Engineering an antibody Fv against a DUF1830 protein

The target is a bacterial DUF1830 domain-containing protein: MLKFNLETSFVVCINNQEYQASLEVRKIYQIIPDSRAAEHQFIRVIDESGEDYLYPVAYFVPIELPKAVEVIFA

The starting Fv has heavy (HC) and light (LC) chains, each numbered sequentially: VH: EVQLQQSGPVLVKPGASVKISCKASGYIFTRYDMHWVRQSNGKSLEWIGRIHSILDEQSYKHNFKDKASLTVDKSSSTAYMELHSLTSEDSAVYYCARDKIRYWGQGTTLTVSS VL: QAVVTQESALTTSPGETVTLTCRSSTGSASLLYNVNWVQEKPDHLFTGLIAGRSYKFPGVPARFSGSLIGDKAALTITGAQTEDEAIYFCALKYDGVHVFGGGTKLTVL

The two are predicted to dock like this:
Amino acid sequence: MLKFNLETSFVVCINNQEYQASLEVRKIYQIIPDSRAAEHQFIRVIDESGEDYLYPVAYFVPIELPKAVEVIFA
Amino acid sequence: EVQLQQSGPVLVKPGASVKISCKASGYIFTRYDMHWVRQSNGKSLEWIGRIHSILDEQSYKHNFKDKASLTVDKSSSTAYMELHSLTSEDSAVYYCARDKIRYWGQGTTLTVSS
Amino acid sequence: QAVVTQESALTTSPGETVTLTCRSSTGSASLLYNVNWVQEKPDHLFTGLIAGRSYKFPGVPARFSGSLIGDKAALTITGAQTEDEAIYFCALKYDGVHVFGGGTKLTVL
């Protein structure tokens, strides 16, 4: 089971309640590491707008991506 | 329904400080940033700054860094902006706005008059 | 410091398609991926319409759309209605700071 840490770069959205304007369930998002947010159970995610925002960590699952997929997010 | 209810209009003299409130309802307050914007001359909009409701992380436009102080009270779901050392150039309507500036408060008219 | 430029005023008629534009003084296309469009109706009634590249908020009428046209962000109203008469602002984000354009007064006659 993957856990969130400073090296986590990608997550899958599993819940978008109250965030339907910015997140789609089952979609992969890139994150920006933020240890202060993690201390409060939040994660900094680059959402559908292309901006980074804080979201509840419980709305996501970390995922490891093949290199070919990672380059799409660059 | 998301609502942002701001405090009422304020008339003050130059040099004063004021604190404008923005009470949020209809959503979980700690999940979203609060932005502050002012409208001068009935048209020009200036972004002042934002505060993260959970982290108290603040950022300001450079020219407002010494003018405005942003805070939140998580227990009352209320954001505050304190404005300092007011001059007549600070007379404007001030708004709070949530999220990606989607939901706006009704505005607070500030008049600074000698 | 970037300046964001919009048309000062545009006039259209009910049923017509009108496009409002938003341009950065830097001309950087990358800034156009982080655009907010906001509508101001009479009595200081502000609401967001579009964020990011072209994401339309739920509840915004279908006739509104966001896009990129060359070096400009664009808000298009397909089949304008009289209730669309308003001032429309765009804002671009630079390193966590939002910069508003001067607003476009749209008149629908």
């Amino acid at each position: 089971m993957l856990k969130f840490n400073l090296e986590t770069s990608f997550v899958v959205c599993i819940n978008n309640q109250e965030y339907q304007a910015s997140l789609e369930v089952r979609k992969i998002y890139q994150i920006i590491p933020d240890s202060r947010a993690a201390e409060h159970q939040f994660i900094r995610v680059i959402d559908e707008s292309g901006e980074d925002y804080l979201y509840p960590v419980a709305y996501f699952v970390p995922i490891e991506l093949p290199k070919a997929v990672e380059v799409i997010f660059a | 329904e998301v609502q942002l209810q701001q405090s009422g209009p304020v008339l003050v003299k130059p040099g004063a400080s004021v604190k404008i409130s923005c009470k949020a309802s209809g959503y979980i307050f700690t999940r979203y940033d609060m932005h502050w914007v002012r409208q001068s001359n009935g048209k020009s909009l200036e972004w002042i700054g934002r505060i993260h409701s959970i982290l108290d992380e603040q950022s300001y436009k450079h020219n407002f860094k010494d003018k405005a102080s942003l805070t939140v009270d998580k227990s009352s779901s209320t954001a505050y902006m304190e404005l300092h050392s007011l001059t007549s150039e600070d007379s404007a309507v001030y708004y709070c706005a949530r999220d990606k500036i989607r939901y706006w408060g009704q505005g607070t008219t500030l008049t600074v008059s000698s | 410091q970037a300046v964001v430029t919009q048309e000062s005023a545009l006039t259209t008629s009910p049923g017509e398609t009108v496009t409002l534009t938003c341009r950065s003084s830097t001309g950087s296309a990358s800034l156009l991926y982080n655009v907010n469009w906001v509508q101001e109706k009479p009595d200081h009634l502000f609401t967001g319409l579009i964020a990011g590249r072209s994401y339309k908020f739920p509840g915004v009428p279908a006739r509104f759309s966001g896009s990129l046209i060359g070096d400009k962000a664009a808000l298009t109203i397909t089949g304008a209605q009289t209730e669309d008469e308003a001032i429309y602002f765009c804002a671009l984000k630079y390193d966590g700071v939002h910069v508003f354009g001067g607003g476009t007064k749209l008149t629908v006659l």

The consequences of every replacement are inferred from modelling, so both structures and outcomes are computed rather than measured.

The first mutant is HC E57Q + LC Y55W, in CDR-H2 and CDR-L2. The starting Fv cannot be placed reliably on the target, so its contacts are unknown. The predicted change in binding is a decrease, and the starting design remains the current lead. The mutant has no reliable placement either, leaving the cause open.

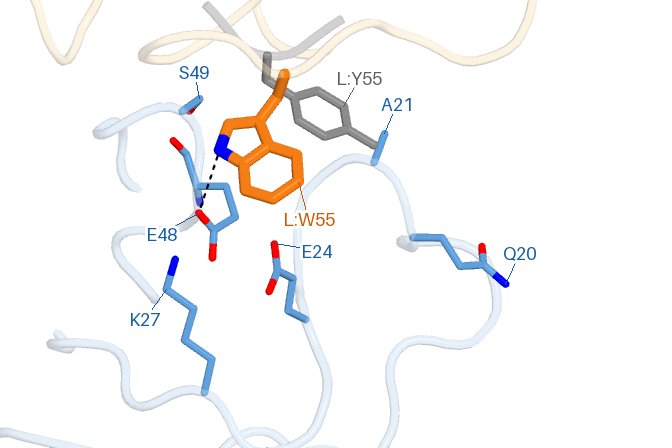
LC Y55W is shown with target Q20, A21, E24 and E48, with the old side chain gray, the new one orange and target residues blue. Here and below, any dashes link polar atoms that lie close in one sampled model; the text follows the consensus of the predictions, so the two can differ.

HC L55F puts an aromatic ring in CDR-H2, in place of a leucine with no established partners. This mutant is predicted to associate less readily than the current lead and is dropped. Its pose is too uncertain to say why.

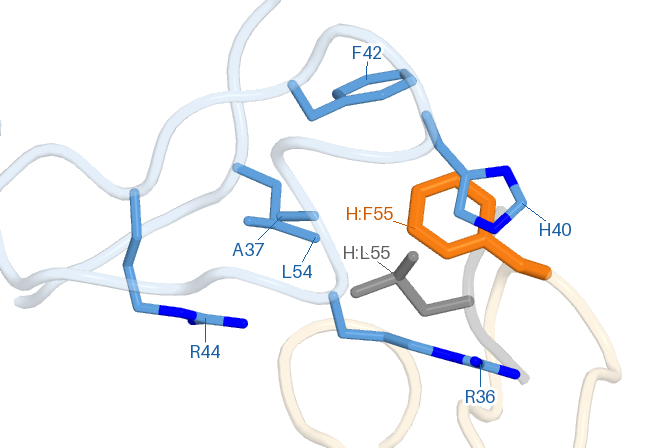
HC L55F is shown with target R36, A37, H40 and L54.

HC D33N + HC K100Y + LC Y55I removes charges from CDR-H1 and CDR-H3 and a ring from CDR-L2, all with unknown contacts. Once these replacements are made, the binder is expected to grip more loosely. None is kept, and none can be blamed individually.

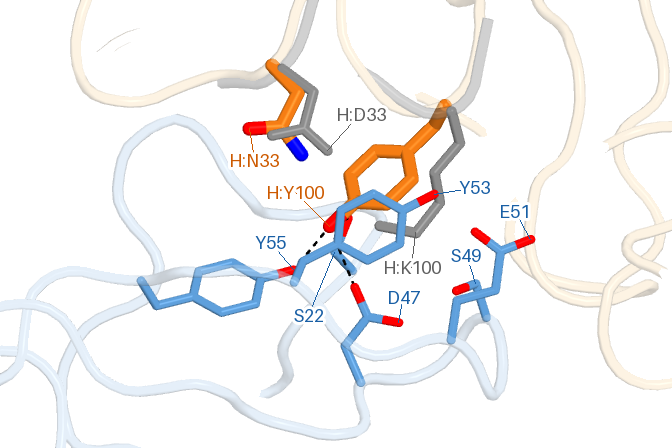
HC K100Y + HC D33N is shown with target D47, S49, E51 and Y53.

HC I28P + HC Y32R replaces two CDR-H1 residues whose partners are unresolved. Predicted affinity goes down, and the pair is discarded. Proline restricts the backbone and arginine adds charge, but no dependable structure shows whether either matters.

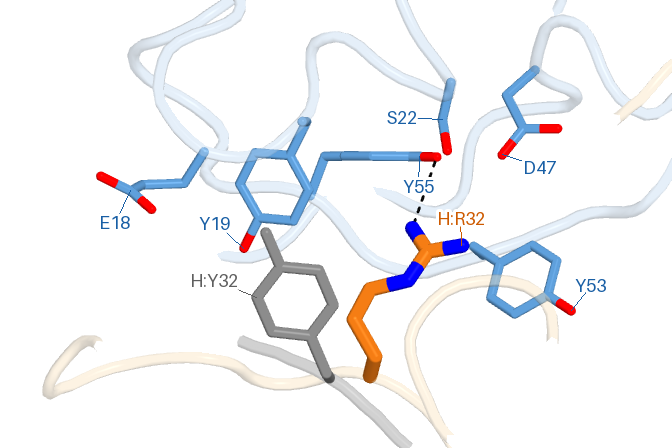
HC Y32R is shown with target E18, Y19 and Y53.

HC I28F + HC Y32D + LC F57V changes the same positions and a CDR-L2 phenylalanine, also without known contacts. One would expect this mutant to bind about as tightly as the current lead, which stays. Its placement remains uncertain, and the individual effects could be small or could cancel.

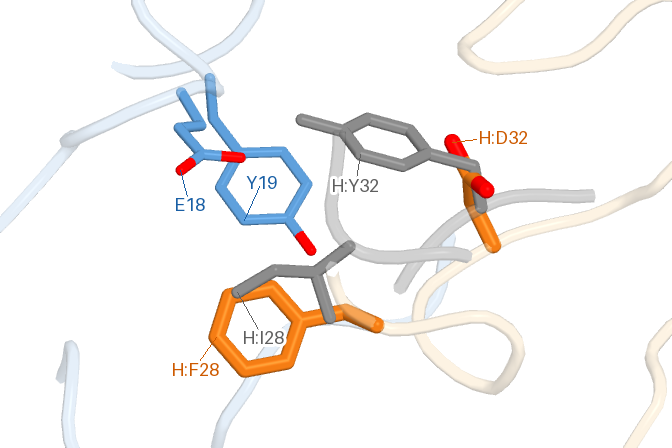
HC Y32D + HC I28F is shown with target E18 and Y19.

LC G52D + LC Y55S adds an acid to CDR-L2 and removes a ring, at sites with undefined contacts. The prediction is a probable impairment, so neither is retained. Again, no trustworthy pose supplies a reason.

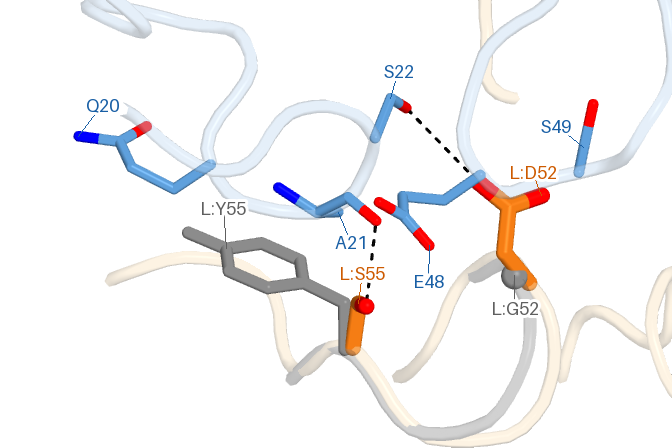
LC G52D + LC Y55S is shown with target Q20, A21 and S22, the old binder overlaid on the new pose.

HC H52F replaces a polar CDR-H2 histidine whose partners are unknown. Computed binding increases, and the mutant becomes the current lead. The Fv now adopts a credible pose, with HC F52 resting against target L54. A nonpolar ring probably suits that leucine better than histidine does.

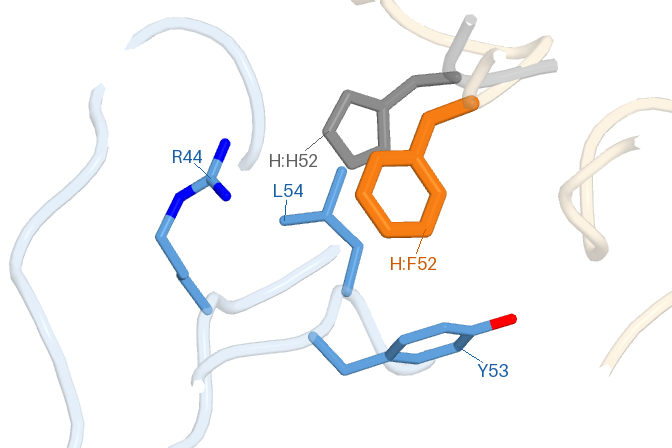
HC H52F is shown with target R44, Y53 and L54.

HC Y32H shrinks a CDR-H1 ring that lies against target E18 and Y19. The mutant is modelled as associating more readily and is carried forward. HC H32 keeps only the Y19 contact, while neighboring HC R31 gains one with target P56. The smaller ring may let the loop settle more favorably.

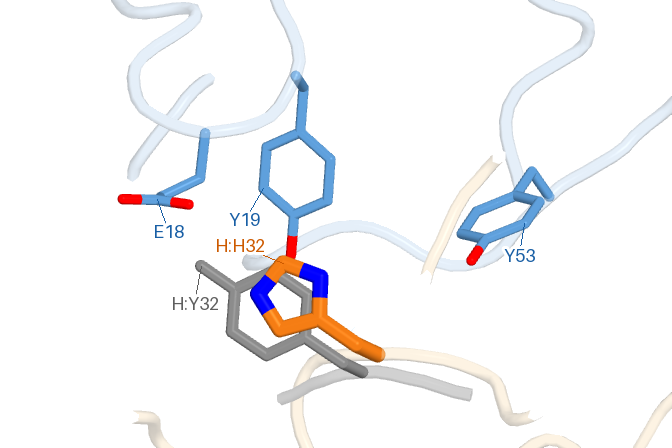
HC Y32H is shown with target E18, Y19 and Y53.

HC I54V + HC L55I + LC H98W alters CDR-H2 and CDR-L3. HC I54 touches target H40 and F42; HC L55 touches target R36, A37, H40 and L54, with a backbone hydrogen bond to R36; LC H98 has no persistent partner. With these replacements, the binder is predicted to grip more tightly, and all are kept. HC V54 preserves its contacts, HC I55 loses target A37 and H40, HC F52 loses target F42, and LC W98 makes no lasting contact at this stage. These changes do not explain the gain.

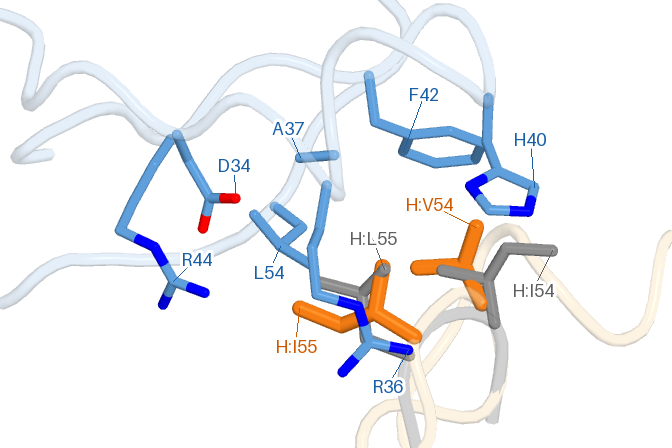
HC L55I + HC I54V is shown with target R36, H40, F42 and L54.

HC D33A trims a CDR-H1 aspartate that lies against target Y53 and hydrogen-bonds to it through both backbone and side chain. Predicted affinity rises, giving a new current lead. Alanine retains the packing and the backbone bond. Elsewhere, LC R53 gains a salt bridge to target E24, and HC K100 loses a hydrogen bond to target S22. Burying the carboxylate may have cost more than its hydrogen bond repaid.

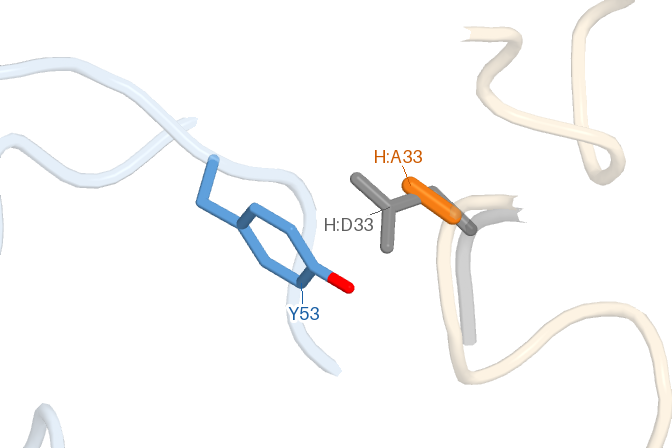
HC D33A is shown with target Y53.

LC G52D + LC Y55L replaces a glycine that grazes target A21 and a tyrosine that covers target Q20 and A21. One would expect far weaker binding, and the mutant is set aside. LC D52 still only brushes A21, and LC L55 loses Q20. LC Y33 also loses its hydrogen bond to target E24 and its packing against E48, and the LC R53 salt bridge breaks. Every mutant replacing LC Y55 fares worse, suggesting that tyrosine fits here, although it is never changed alone.

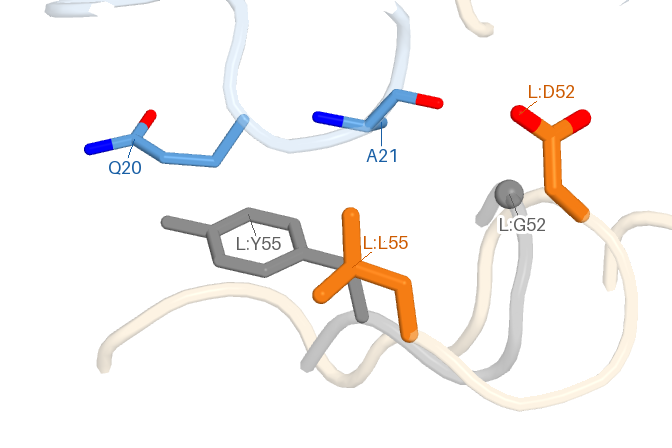
LC Y55L + LC G52D is shown with target Q20 and A21.

LC K56R exchanges a CDR-L2 lysine that makes no sustained target contact. The prediction is essentially a tie, so the current lead stands. Arginine finds no partner either. The salt bridge from LC R53 to target E24 disappears, which suggests that it contributes little.

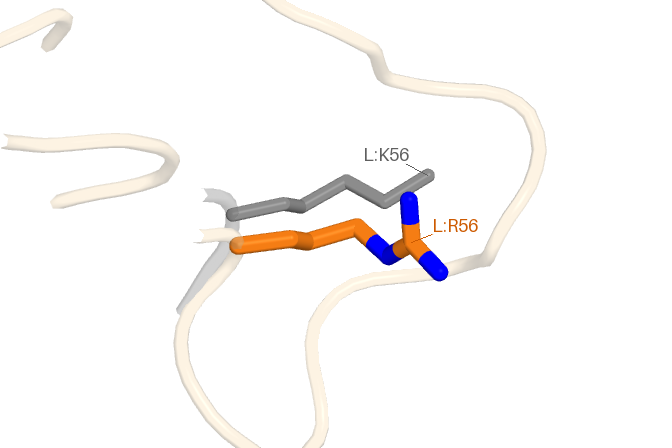
LC K56R is shown with no target residue near enough to draw.

HC R31D + HC D99I alters CDR-H1 and CDR-H3. HC R31 touches target F42 and P56 and has a backbone hydrogen bond to Y19, while HC D99 contacts and hydrogen-bonds to target Y53. A large impairment is predicted, and both replacements are rejected. HC D31 retains only F42, HC I99 meets target E18 and Y19 instead of Y53, and HC A33 also loses Y53. Releasing that tyrosine is a plausible cause, though either replacement could be responsible.

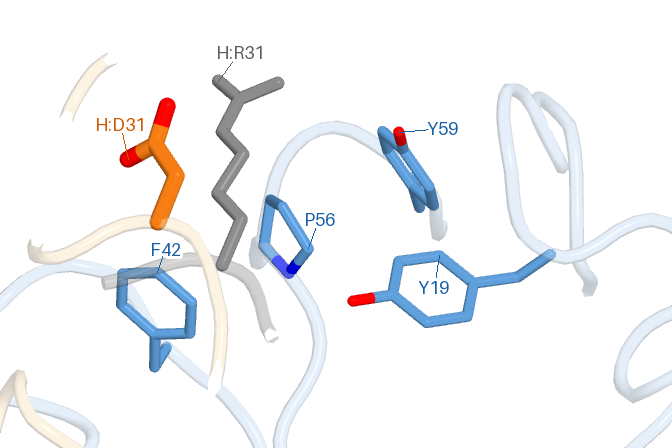
HC R31D is shown with target Y19, F42, P56 and Y59.

HC R98K replaces a CDR-H3 arginine that forms a salt bridge with target E18. Computed binding decreases, so arginine stays. Lysine makes no stable contact, and HC D99 loses its packing against target Y53, although HC H32 gains a hydrogen bond to E18. Arginine's reach and shape may help organize these loops in a way that charge alone cannot.

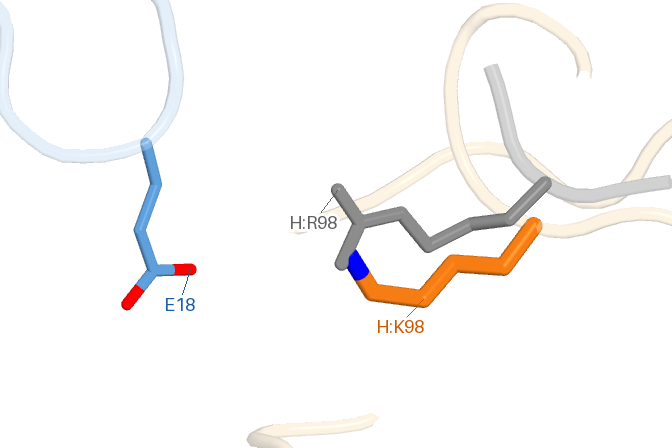
HC R98K is shown with target E18.

HC I101E + LC K93F replaces a CDR-H3 isoleucine with no regular target partner and a CDR-L3 lysine that lies against target E51 in a salt bridge. The mutant is predicted to associate more readily and becomes the current lead. HC E101 stays unengaged, while LC F93 covers target G50 and E51. HC R50 gains a salt bridge to target E51 and a hydrogen bond to the D52 backbone, but approaches the like-charged target R44. The HC R98 salt bridge is lost, as are hydrogen bonds from LC Y33 and N34 to target E24 and S49, respectively. New packing and a new partner for E51 may outweigh these losses, but neither replacement can be credited alone.

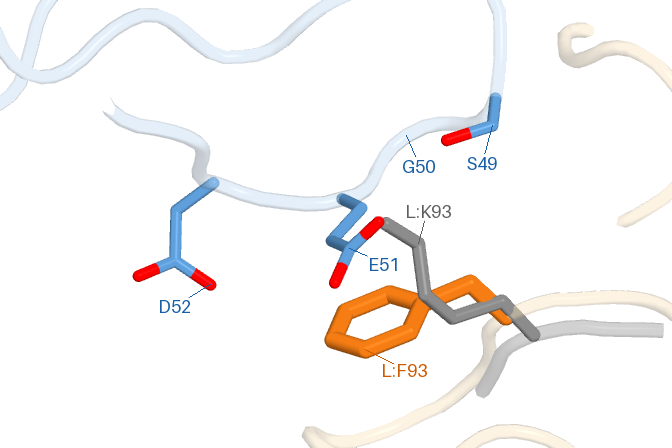
LC K93F is shown with target S49, G50, E51 and D52, the old binder overlaid on the new pose.

The best design carries HC Y32H + D33A + H52F + I54V + L55I + I101E and LC K93F + H98W. It has a confidently modelled interface and is predicted to bind far better than the start.

Its sequence is: VH: EVQLQQSGPVLVKPGASVKISCKASGYIFTRHAMHWVRQSNGKSLEWIGRIFSVIDEQSYKHNFKDKASLTVDKSSSTAYMELHSLTSEDSAVYYCARDKERYWGQGTTLTVSS VL: QAVVTQESALTTSPGETVTLTCRSSTGSASLLYNVNWVQEKPDHLFTGLIAGRSYKFPGVPARFSGSLIGDKAALTITGAQTEDEAIYFCALFYDGVWVFGGGTKLTVL

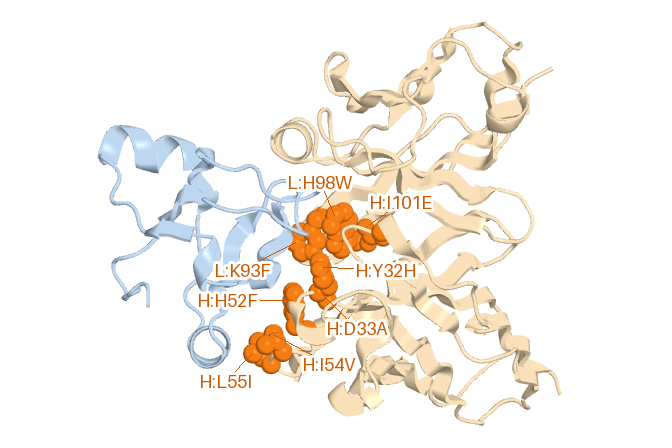
The final complex is shown with the target pale blue, the binder pale orange and side chains that differ from the start as orange spheres.

The predictions favor a largely nonpolar heavy-chain surface over target H40, F42, Y53 and L54. The clearest preferences, each tested alone, are phenylalanine at HC 52 against target L54, a small alanine at HC 33 against Y53, and a compact histidine at HC 32 against Y19. Branched HC V54 and I55 complete this patch, with HC R31 reaching target F42 and P56.

Along the target's acidic stretch from D47 to D52, the favored design combines positive charges at HC R50 and K100 with aromatic rings at LC Y33, F93 and W98, the last now hydrogen-bonded to target E51. LC Y55 and F57 cover target A21, and HC E57 pairs with target R44. The predictions argue against lysine at HC 98 and, from an uncertain pose, phenylalanine at HC 55. On the evidence of combined replacements only, they also discourage losing LC Y55, placing an acid at LC 52, or giving up HC R31 and D99 together.